Researcher: The target is a ubiquitin-like domain-containing protein from Myrtoideae: MAAPITSIGTERIDVRVRGQDDRILYFKINRTARLSRLFNIYCERRQLDVQTVQFLYEGNRITGNQTPQALGLEDGAELCAFVHQTGGGRQQHGHPISR

The starting design is a 119-residue nanobody: QVQLVESGGGLVQAGGSLRLSCAASGSISSIFLMGWYRQAPGKQRELVAAINHDDIIIYADSVKGRFTISRDNAKNTVYLQMNSLKPGDTAVYYCNLVLFGRPGNQDYWGQGTQVTVSS

A model of the two together, with the target as the first chain:
């Protein structure tokens, strides 16, 4: 089967990330970009250690190696960010976001 | 040494448009983010929009759909196209450059450019 000649495949979608404090950051990301790139930006701006944060889509854990395309995210998809709560660990959350 | 130069601010009527630019110069290492924050009188500085070299863009909720950030890699410059301006957008807009670093990222700030939106 010959591949069609198409110039489409670089579409970006809006993805929003809601934190535990209900603050939302909006991202525009290419459907083929690895989500770790989004997670790193989110955590940098929220002053969180990315290793302590769990990201969910529709209640399911997602990982940084996945892409919006692989997950079937559509424009306007909402992700939730939670500090990982594995018991026994100390987490430094609640710090002011703005500087 | 890193230097950031903003331009493009001014007075505009509500519903109007402005385009801000910020040029970075000096010892620019690995860029994590480049973009814009704003500070209105009596308020804390807040994120407006930012972009990284992978074209991931972040916007504050209040400007989503009205502002567009873009970059010119050849000039180390980012632009903020501000459409459908509202009086609530009135603020000093600061260019922000975040360089990846260890132990932590390092922020650099421009001097700011005033945007005033009249009704």
């Amino acid at each position: 089967m010959a591949a069609p000649i198409t110039s489409i495949g670089t579409e970006r979608i809006d993805v929003r990330v809601r934190g535990q404090d209900d603050r939302i950051l909006y991202f525009k990301i290419n459907r083929t970009a690895r989500l770790s790139r989004l997670f790193n930006i989110y955590c940098e701006r929220r002053q969180l250690d990315v290793q302590t944060v769990q990201f969910l889509y529709e209640g399911n854990r997602i990982t940084g190696n996945q892409t919006p395309q692989a997950l079937g995210l559509e424009d306007g998809a909402e992700l939730c960010a939670f500090v990982h709560q594995t018991g026994g660990g100390r987490q430094q959350h609640g710090h002011p976001i703005s500087r | 040494q890193v230097q950031l130069v903003e331009s493009g601010g001014g007075l505009v009527q509500a519903g109007g448009s402005l385009r801000l630019s910020c040029a970075a110069s000096g010892s620019i290492s690995s860029i994590f983010l480049m973009g814009w924050y704003r500070q209105a009188p009596g308020k804390q500085r807040e994120l407006v929009a930012a972009i990284n070299h992978d074209d991931i863009i972040i916007y504050a909720d209040s400007v989503k759909g009205r502002f567009t950030i873009s970059r010119d890699n050849a000039k180390n410059t980012v632009y903020l196209q501000m459409n459908s301006l509202k009086p609530g957008d009135t603020a000093v807009y600061y260019c922000n450059l975040v360089l990846f670093g260890r132990p932590g990222n390092q922020d650099y700030w421009g001097q700011g450019t005033q945007v005033t939106v009249s009704s």

How does it sit?

Modeller: All structures and binding outcomes here are computational estimates, with nothing measured. Numbering runs sequentially along each chain, not by an antibody scheme.

The binder's CDR2 lies along a target strand, with I57 and Y59 making backbone hydrogen bonds to target K28 and Y26. Binder I56 and I58 face a largely hydrophobic patch between that strand and a helix. On the helix, binder F32 and L33 cover parts of N40, I41, E44 and R45, while binder D54 forms a salt bridge with R37. The framework joins in: Y37 hydrogen-bonds to target R45, D61 to target Y26, and K64 pairs with target D14.

Researcher: Binder D55 in CDR2 has a backbone hydrogen bond to target R12. What does D55Y do?

Modeller: Predicted binding is much weaker, and no reliable pose emerges. A backbone bond alone doesn't explain that, but the aspartate may suit the loop's turn or the positive charge of R12.

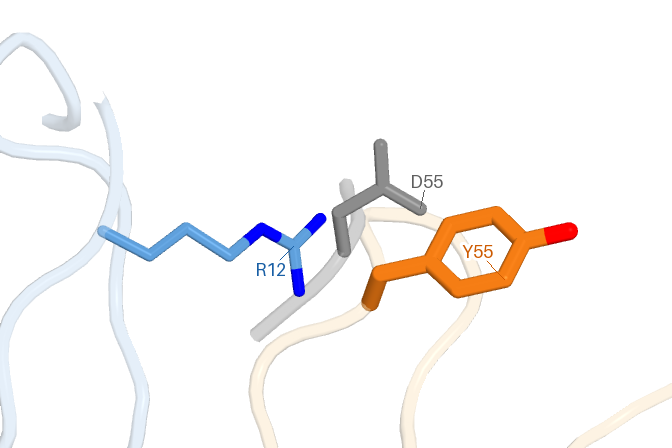
D55Y beside target R12, with the old side chain gray, the new one orange and target residues blue. Here and below, any dashes link polar atoms that lie close in one sampled model; the discussion ignores those that don't recur across predictions.

Researcher: Binder I58, also in CDR2, rests against target L25, F27 and R45. What about I58V?

Modeller: Predicted affinity rises, making this variant the current lead. Valine keeps L25 and F27 and touches I41 in place of R45. Being one carbon smaller, it probably lets the binder settle more snugly between strand and helix.

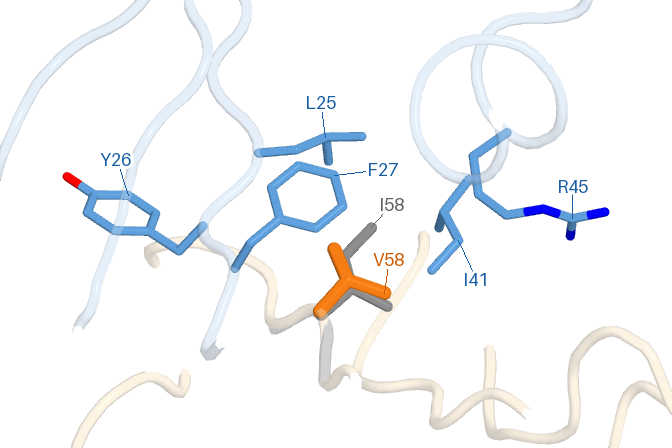
I58V among target L25, Y26, F27, I41 and R45.

Researcher: Binder Y59 pairs its backbone with that of target Y26. How does Y59D fare?

Modeller: The modelled interaction gets far weaker, with no dependable placement. Aspartate is poor at forming strands, so it may unsettle the pairing.

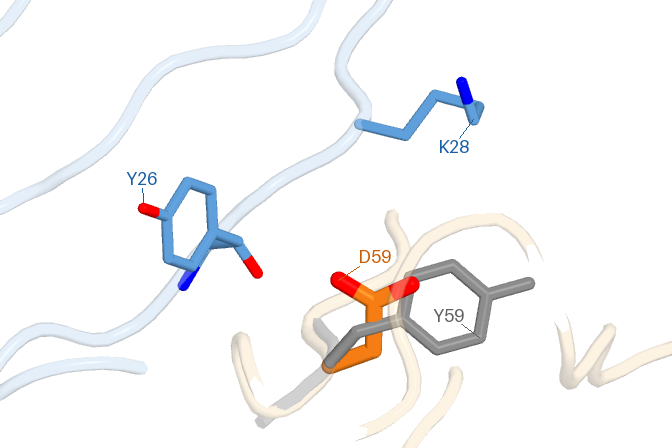
Y59D overlaid on the earlier pose, with target Y26 and K28.

Researcher: Back at binder D55 and its backbone bond to target R12, what happens with D55G?

Modeller: This is predicted to diminish binding sharply, and the pose becomes uncertain. Since both a large ring and no side chain do badly, bulk alone seems an unlikely cause. The aspartate's charge or its influence on loop shape may matter.

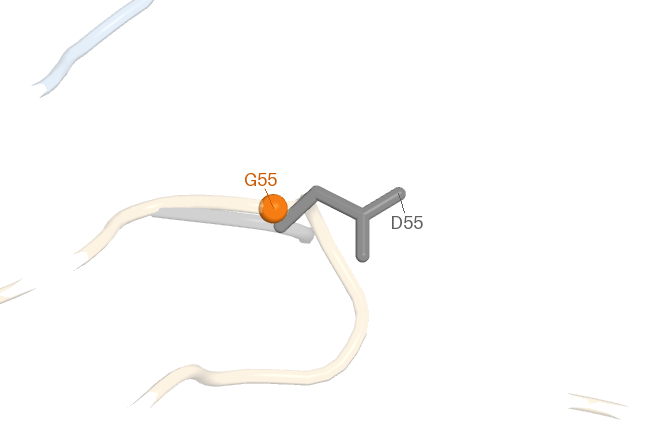
D55G, with no target residue close enough to draw.

Researcher: In CDR1, binder L33 leans on target I41 and R45. And L33V?

Modeller: Predicted affinity falls steeply, leaving no trustworthy pose. Valine is still hydrophobic, but it is probably too short to reach I41 and the carbon stem of R45 as leucine does.

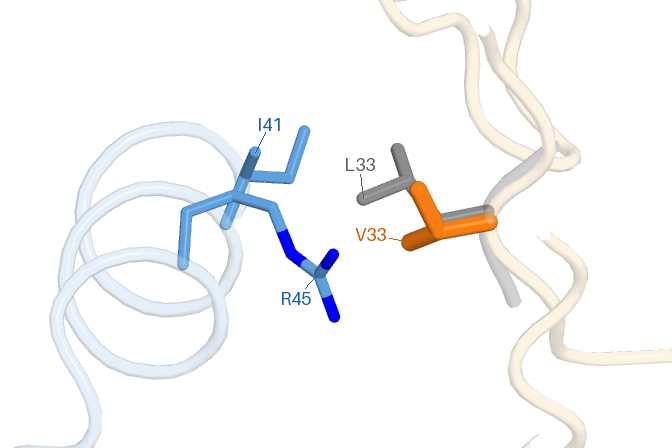
L33V overlaid on the earlier pose, with target I41 and R45.

Researcher: Binder N52 in CDR2 touches target I41. What is the effect of N52I?

Modeller: The predicted effect is strongly negative, and the binder has no well-defined position. Despite its hydrophobic neighbour, this site may need a compact polar group, and a branched side chain could crowd the loop.

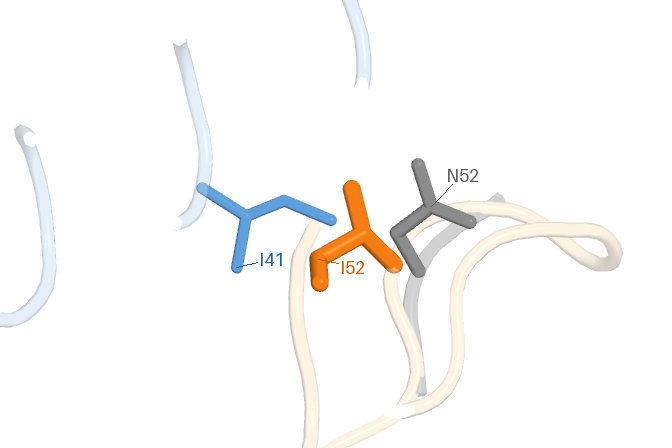
N52I overlaid on the earlier pose, with target I41.

Researcher: Binder I56 nestles against target I29, R37 and I41. How about I56M?

Modeller: Predicted binding is weaker. Methionine keeps those partners and reaches target L38, but binder F32 loses target N40, and binder D54 no longer presses against R37. The longer chain may nudge its neighbours out of place.

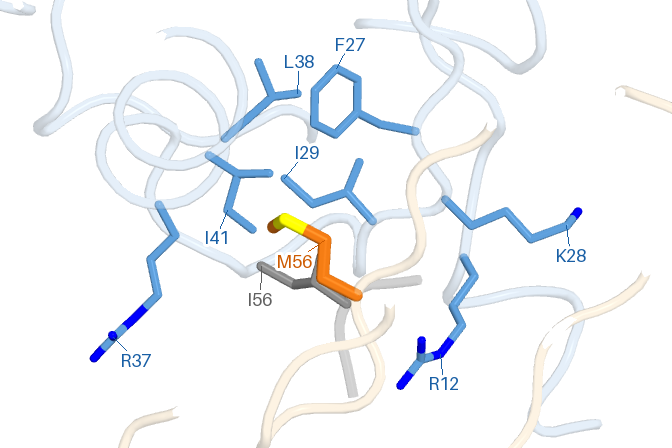
I56M with target residues including I29, R37, L38 and I41.

Researcher: Binder V58 now contacts target L25, F27 and I41. What does V58W give?

Modeller: Predicted affinity drops heavily, and no convincing pose is found. Tryptophan is probably far too large for a space where even isoleucine does less well than valine.

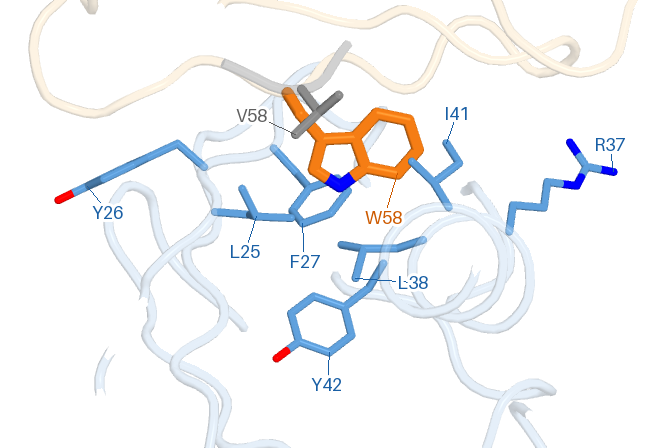
V58W overlaid on the earlier pose, with target residues including L25, F27 and I41.

Researcher: Take binder I56 again, against target I29, R37 and I41. What about I56P?

Modeller: The modelled interaction gets much weaker, and the placement is unreliable. Proline has less hydrophobic reach and constrains the backbone, which could distort CDR2 just before it pairs with the target strand.

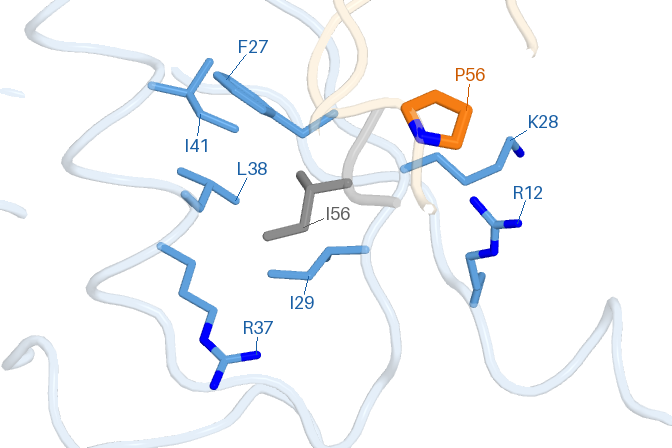
I56P overlaid on the earlier pose, with target residues including I29, R37 and I41.

Researcher: Binder H53 in CDR2 has no consistent contact with the target. What comes of H53N?

Modeller: It is predicted to boost binding and joins I58V in the current lead. Asparagine makes no lasting contact either, so the interface doesn't explain the gain. It may favor the loop's bound shape.

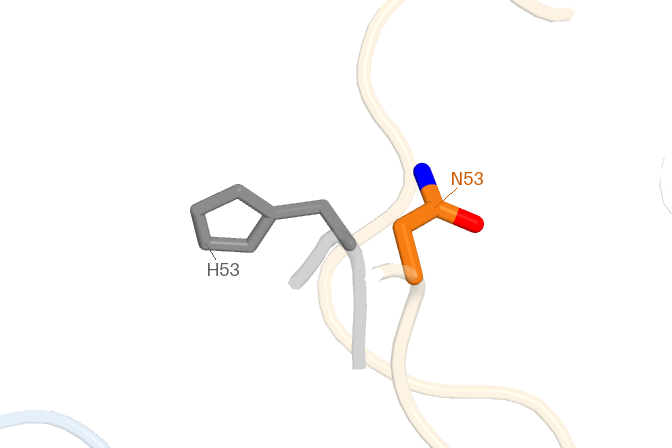
H53N, with no target residue near enough to show.

Researcher: Binder L33 covers target I41 and R45. How does L33S behave?

Modeller: Predicted binding is far weaker. Serine hydrogen-bonds to R45 but gives up the packing, while binder Y37 stops leaning on R45 and binder V58 loses I41. As with valine, the likely problem is the loss of leucine's hydrophobic reach, which a hydrogen bond doesn't replace.

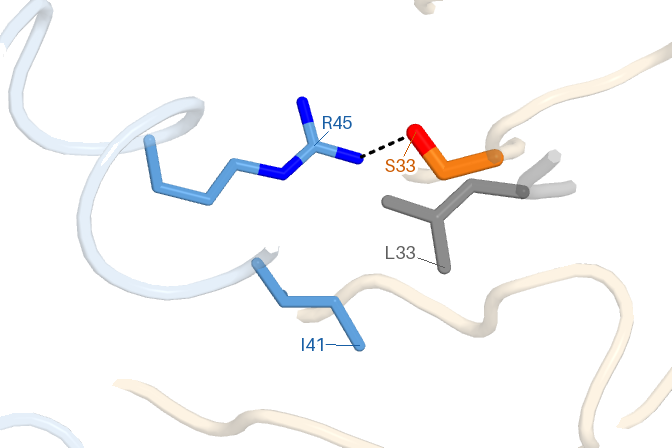
L33S beside target I41 and R45.

Researcher: Binder R102 in CDR3 doesn't regularly touch the target. And R102P?

Modeller: The predicted effect is negative. Proline also stays clear of the target, so contacts offer no explanation, though it might restrict the shapes CDR3 can take.

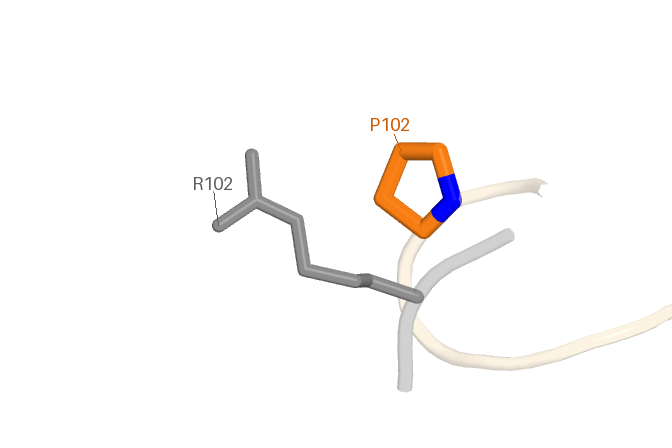
R102P, with no target residue within drawing range.

Researcher: In the current lead, binder F32 in CDR1 lies across target N40, I41 and E44. What does F32N do?

Modeller: Predicted affinity falls. Asparagine holds none of those contacts consistently, suggesting that a broad ring covers this helix surface better than a short polar group.

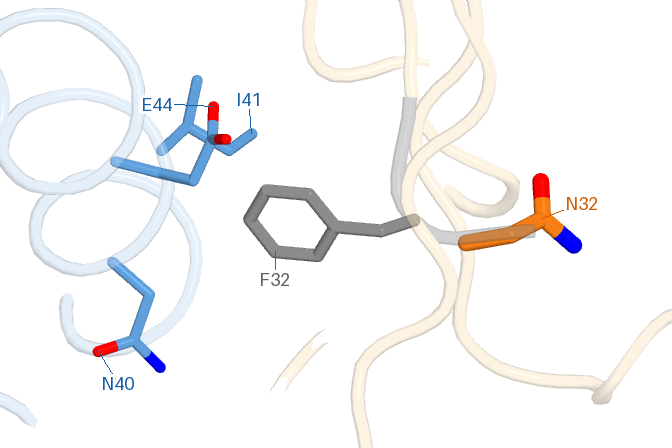
F32N with target N40, I41 and E44.

Researcher: Returning to binder N52, which touches target I41, what about N52D?

Modeller: The modelled interaction gets stronger, and the current lead becomes N52D/H53N/I58V. Aspartate keeps I41 and adds a salt bridge with target R37. Unlike isoleucine, it preserves asparagine's shape, so it probably gains the charge pairing with little disturbance.

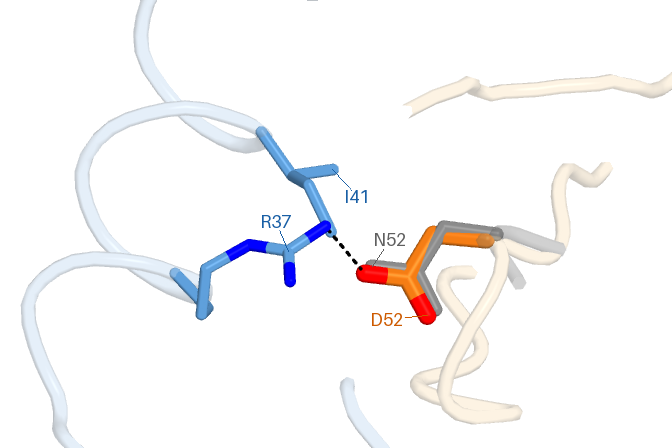
N52D beside target R37 and I41.

Researcher: Binder P103 in CDR3 has no persistent partner on the target. How does P103R turn out?

Modeller: Predicted binding is essentially unchanged, and the current lead keeps proline. Arginine finds no steady partner either, consistent with a position outside the interface.

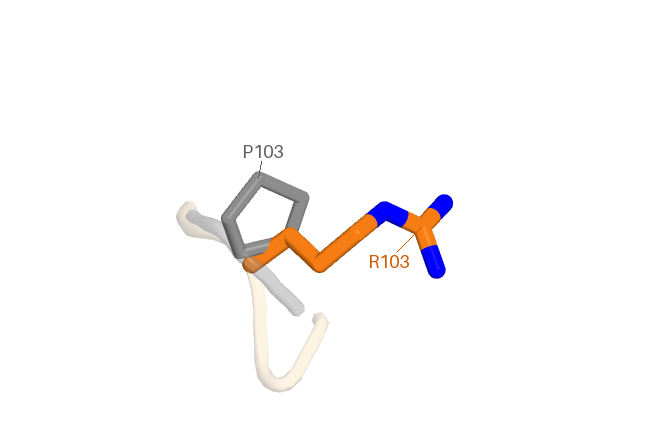
P103R, with no target residue close enough to appear.

Researcher: Binder V58 sits against target L25, F27 and I41. What happens with V58A?

Modeller: That change is predicted to diminish binding. Alanine retains only F27, although binder L33 picks up target E44. A lone methyl group probably leaves the space underfilled.

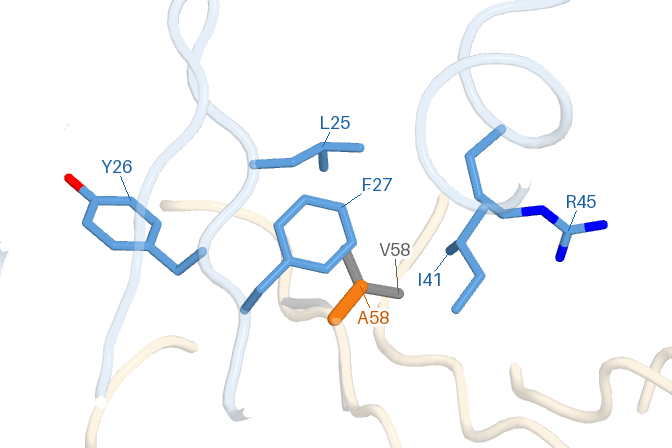
V58A among target L25, Y26, F27, I41 and R45.

Researcher: And V58I, restoring the starting residue where valine meets target L25, F27 and I41?

Modeller: Predicted affinity falls a long way. Isoleucine touches the same residues, so the contacts alone don't account for it. Together with the alanine and tryptophan variants, it suggests a narrow size preference centred on valine.

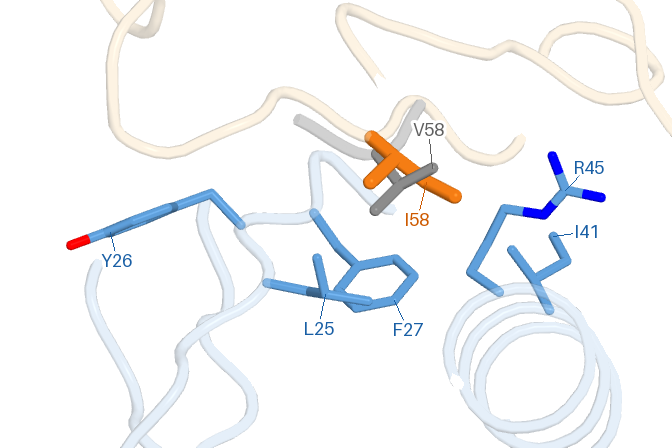
V58I surrounded by target L25, Y26, F27, I41 and R45.

Researcher: Binder Y59 still pairs with the backbone of target Y26. What does Y59D do in the current lead?

Modeller: Here too, predicted binding is much weaker. This time there is a pose, in which aspartate keeps the backbone bond and forms a salt bridge with target K28. However, binder D61 loses its hydrogen bond to Y26, and binder K64 loses its packing there. The tyrosine may help position these framework residues.

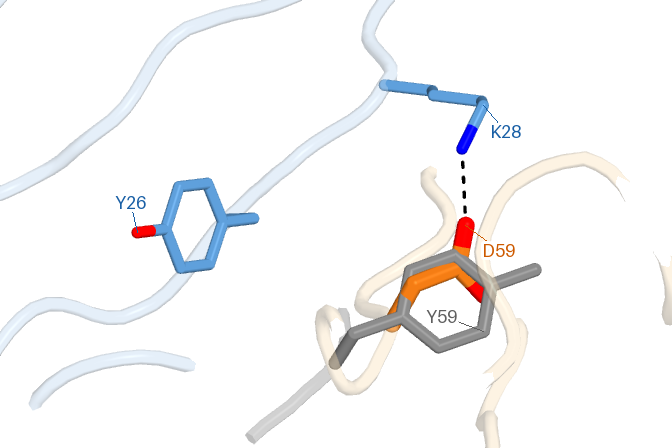
Y59D beside target Y26 and K28.

Researcher: With that same backbone bond to target Y26 in view, what about Y59M?

Modeller: The modelled interaction gets weaker, though less drastically than with aspartate. The backbone bond survives, so it doesn't explain the loss. Methionine may supply only part of the support that the aromatic ring gives the binder's strand.

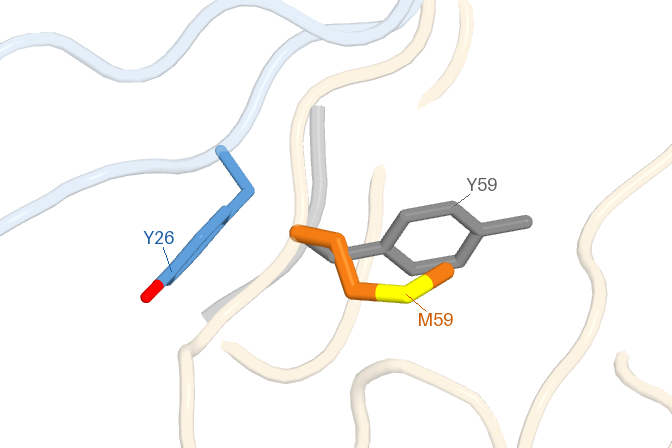
Y59M beside target Y26.

Researcher: Which design comes out best overall?

Modeller: N52D/H53N/I58V, whose predicted binding is much stronger than that of the starting design, with a confidently modelled interface. Its sequence is: QVQLVESGGGLVQAGGSLRLSCAASGSISSIFLMGWYRQAPGKQRELVAAIDNDDIIVYADSVKGRFTISRDNAKNTVYLQMNSLKPGDTAVYYCNLVLFGRPGNQDYWGQGTQVTVSS

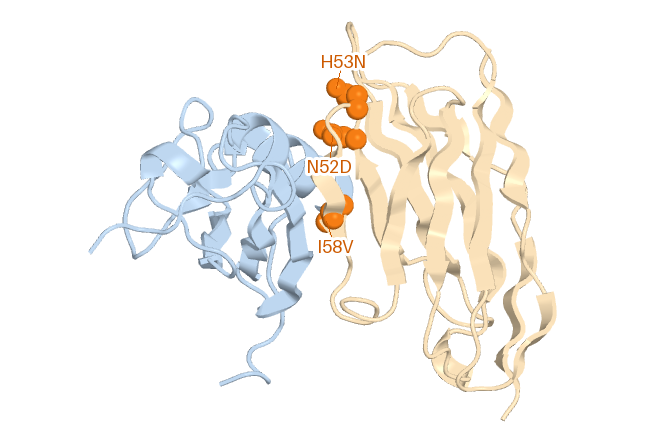
The final complex, with the target pale blue, the binder pale orange and the changed side chains as orange spheres.

Researcher: What does this target want from a binder?

Modeller: The predictions favor a CDR2 that pairs with the target's strand at Y26 and K28 through binder positions 59 and 57, with tyrosine kept at 59. The hydrophobic patch around target L25, F27, I29 and I41 favors closely sized side chains: valine at binder 58 and isoleucine at 56. Along the helix, leucine at binder 33 and phenylalanine at 32 do better than the smaller replacements tried.

Around that core, aspartates at binder 52 and 54 complement target R37. Aspartate at 55 and asparagine at 53 are also favored, for less clear reasons. Binder Y37, D61 and K64 supply framework contacts, though their importance is untested.

The predictions argue against overfilling or underfilling position 58, a branched hydrophobic residue at 52, and proline at 56 or 102. They also caution against gaining a hydrogen bond or salt bridge at the expense of existing packing. The added charge pair that is predicted to help, at 52, keeps both the side chain's shape and its contact with target I41.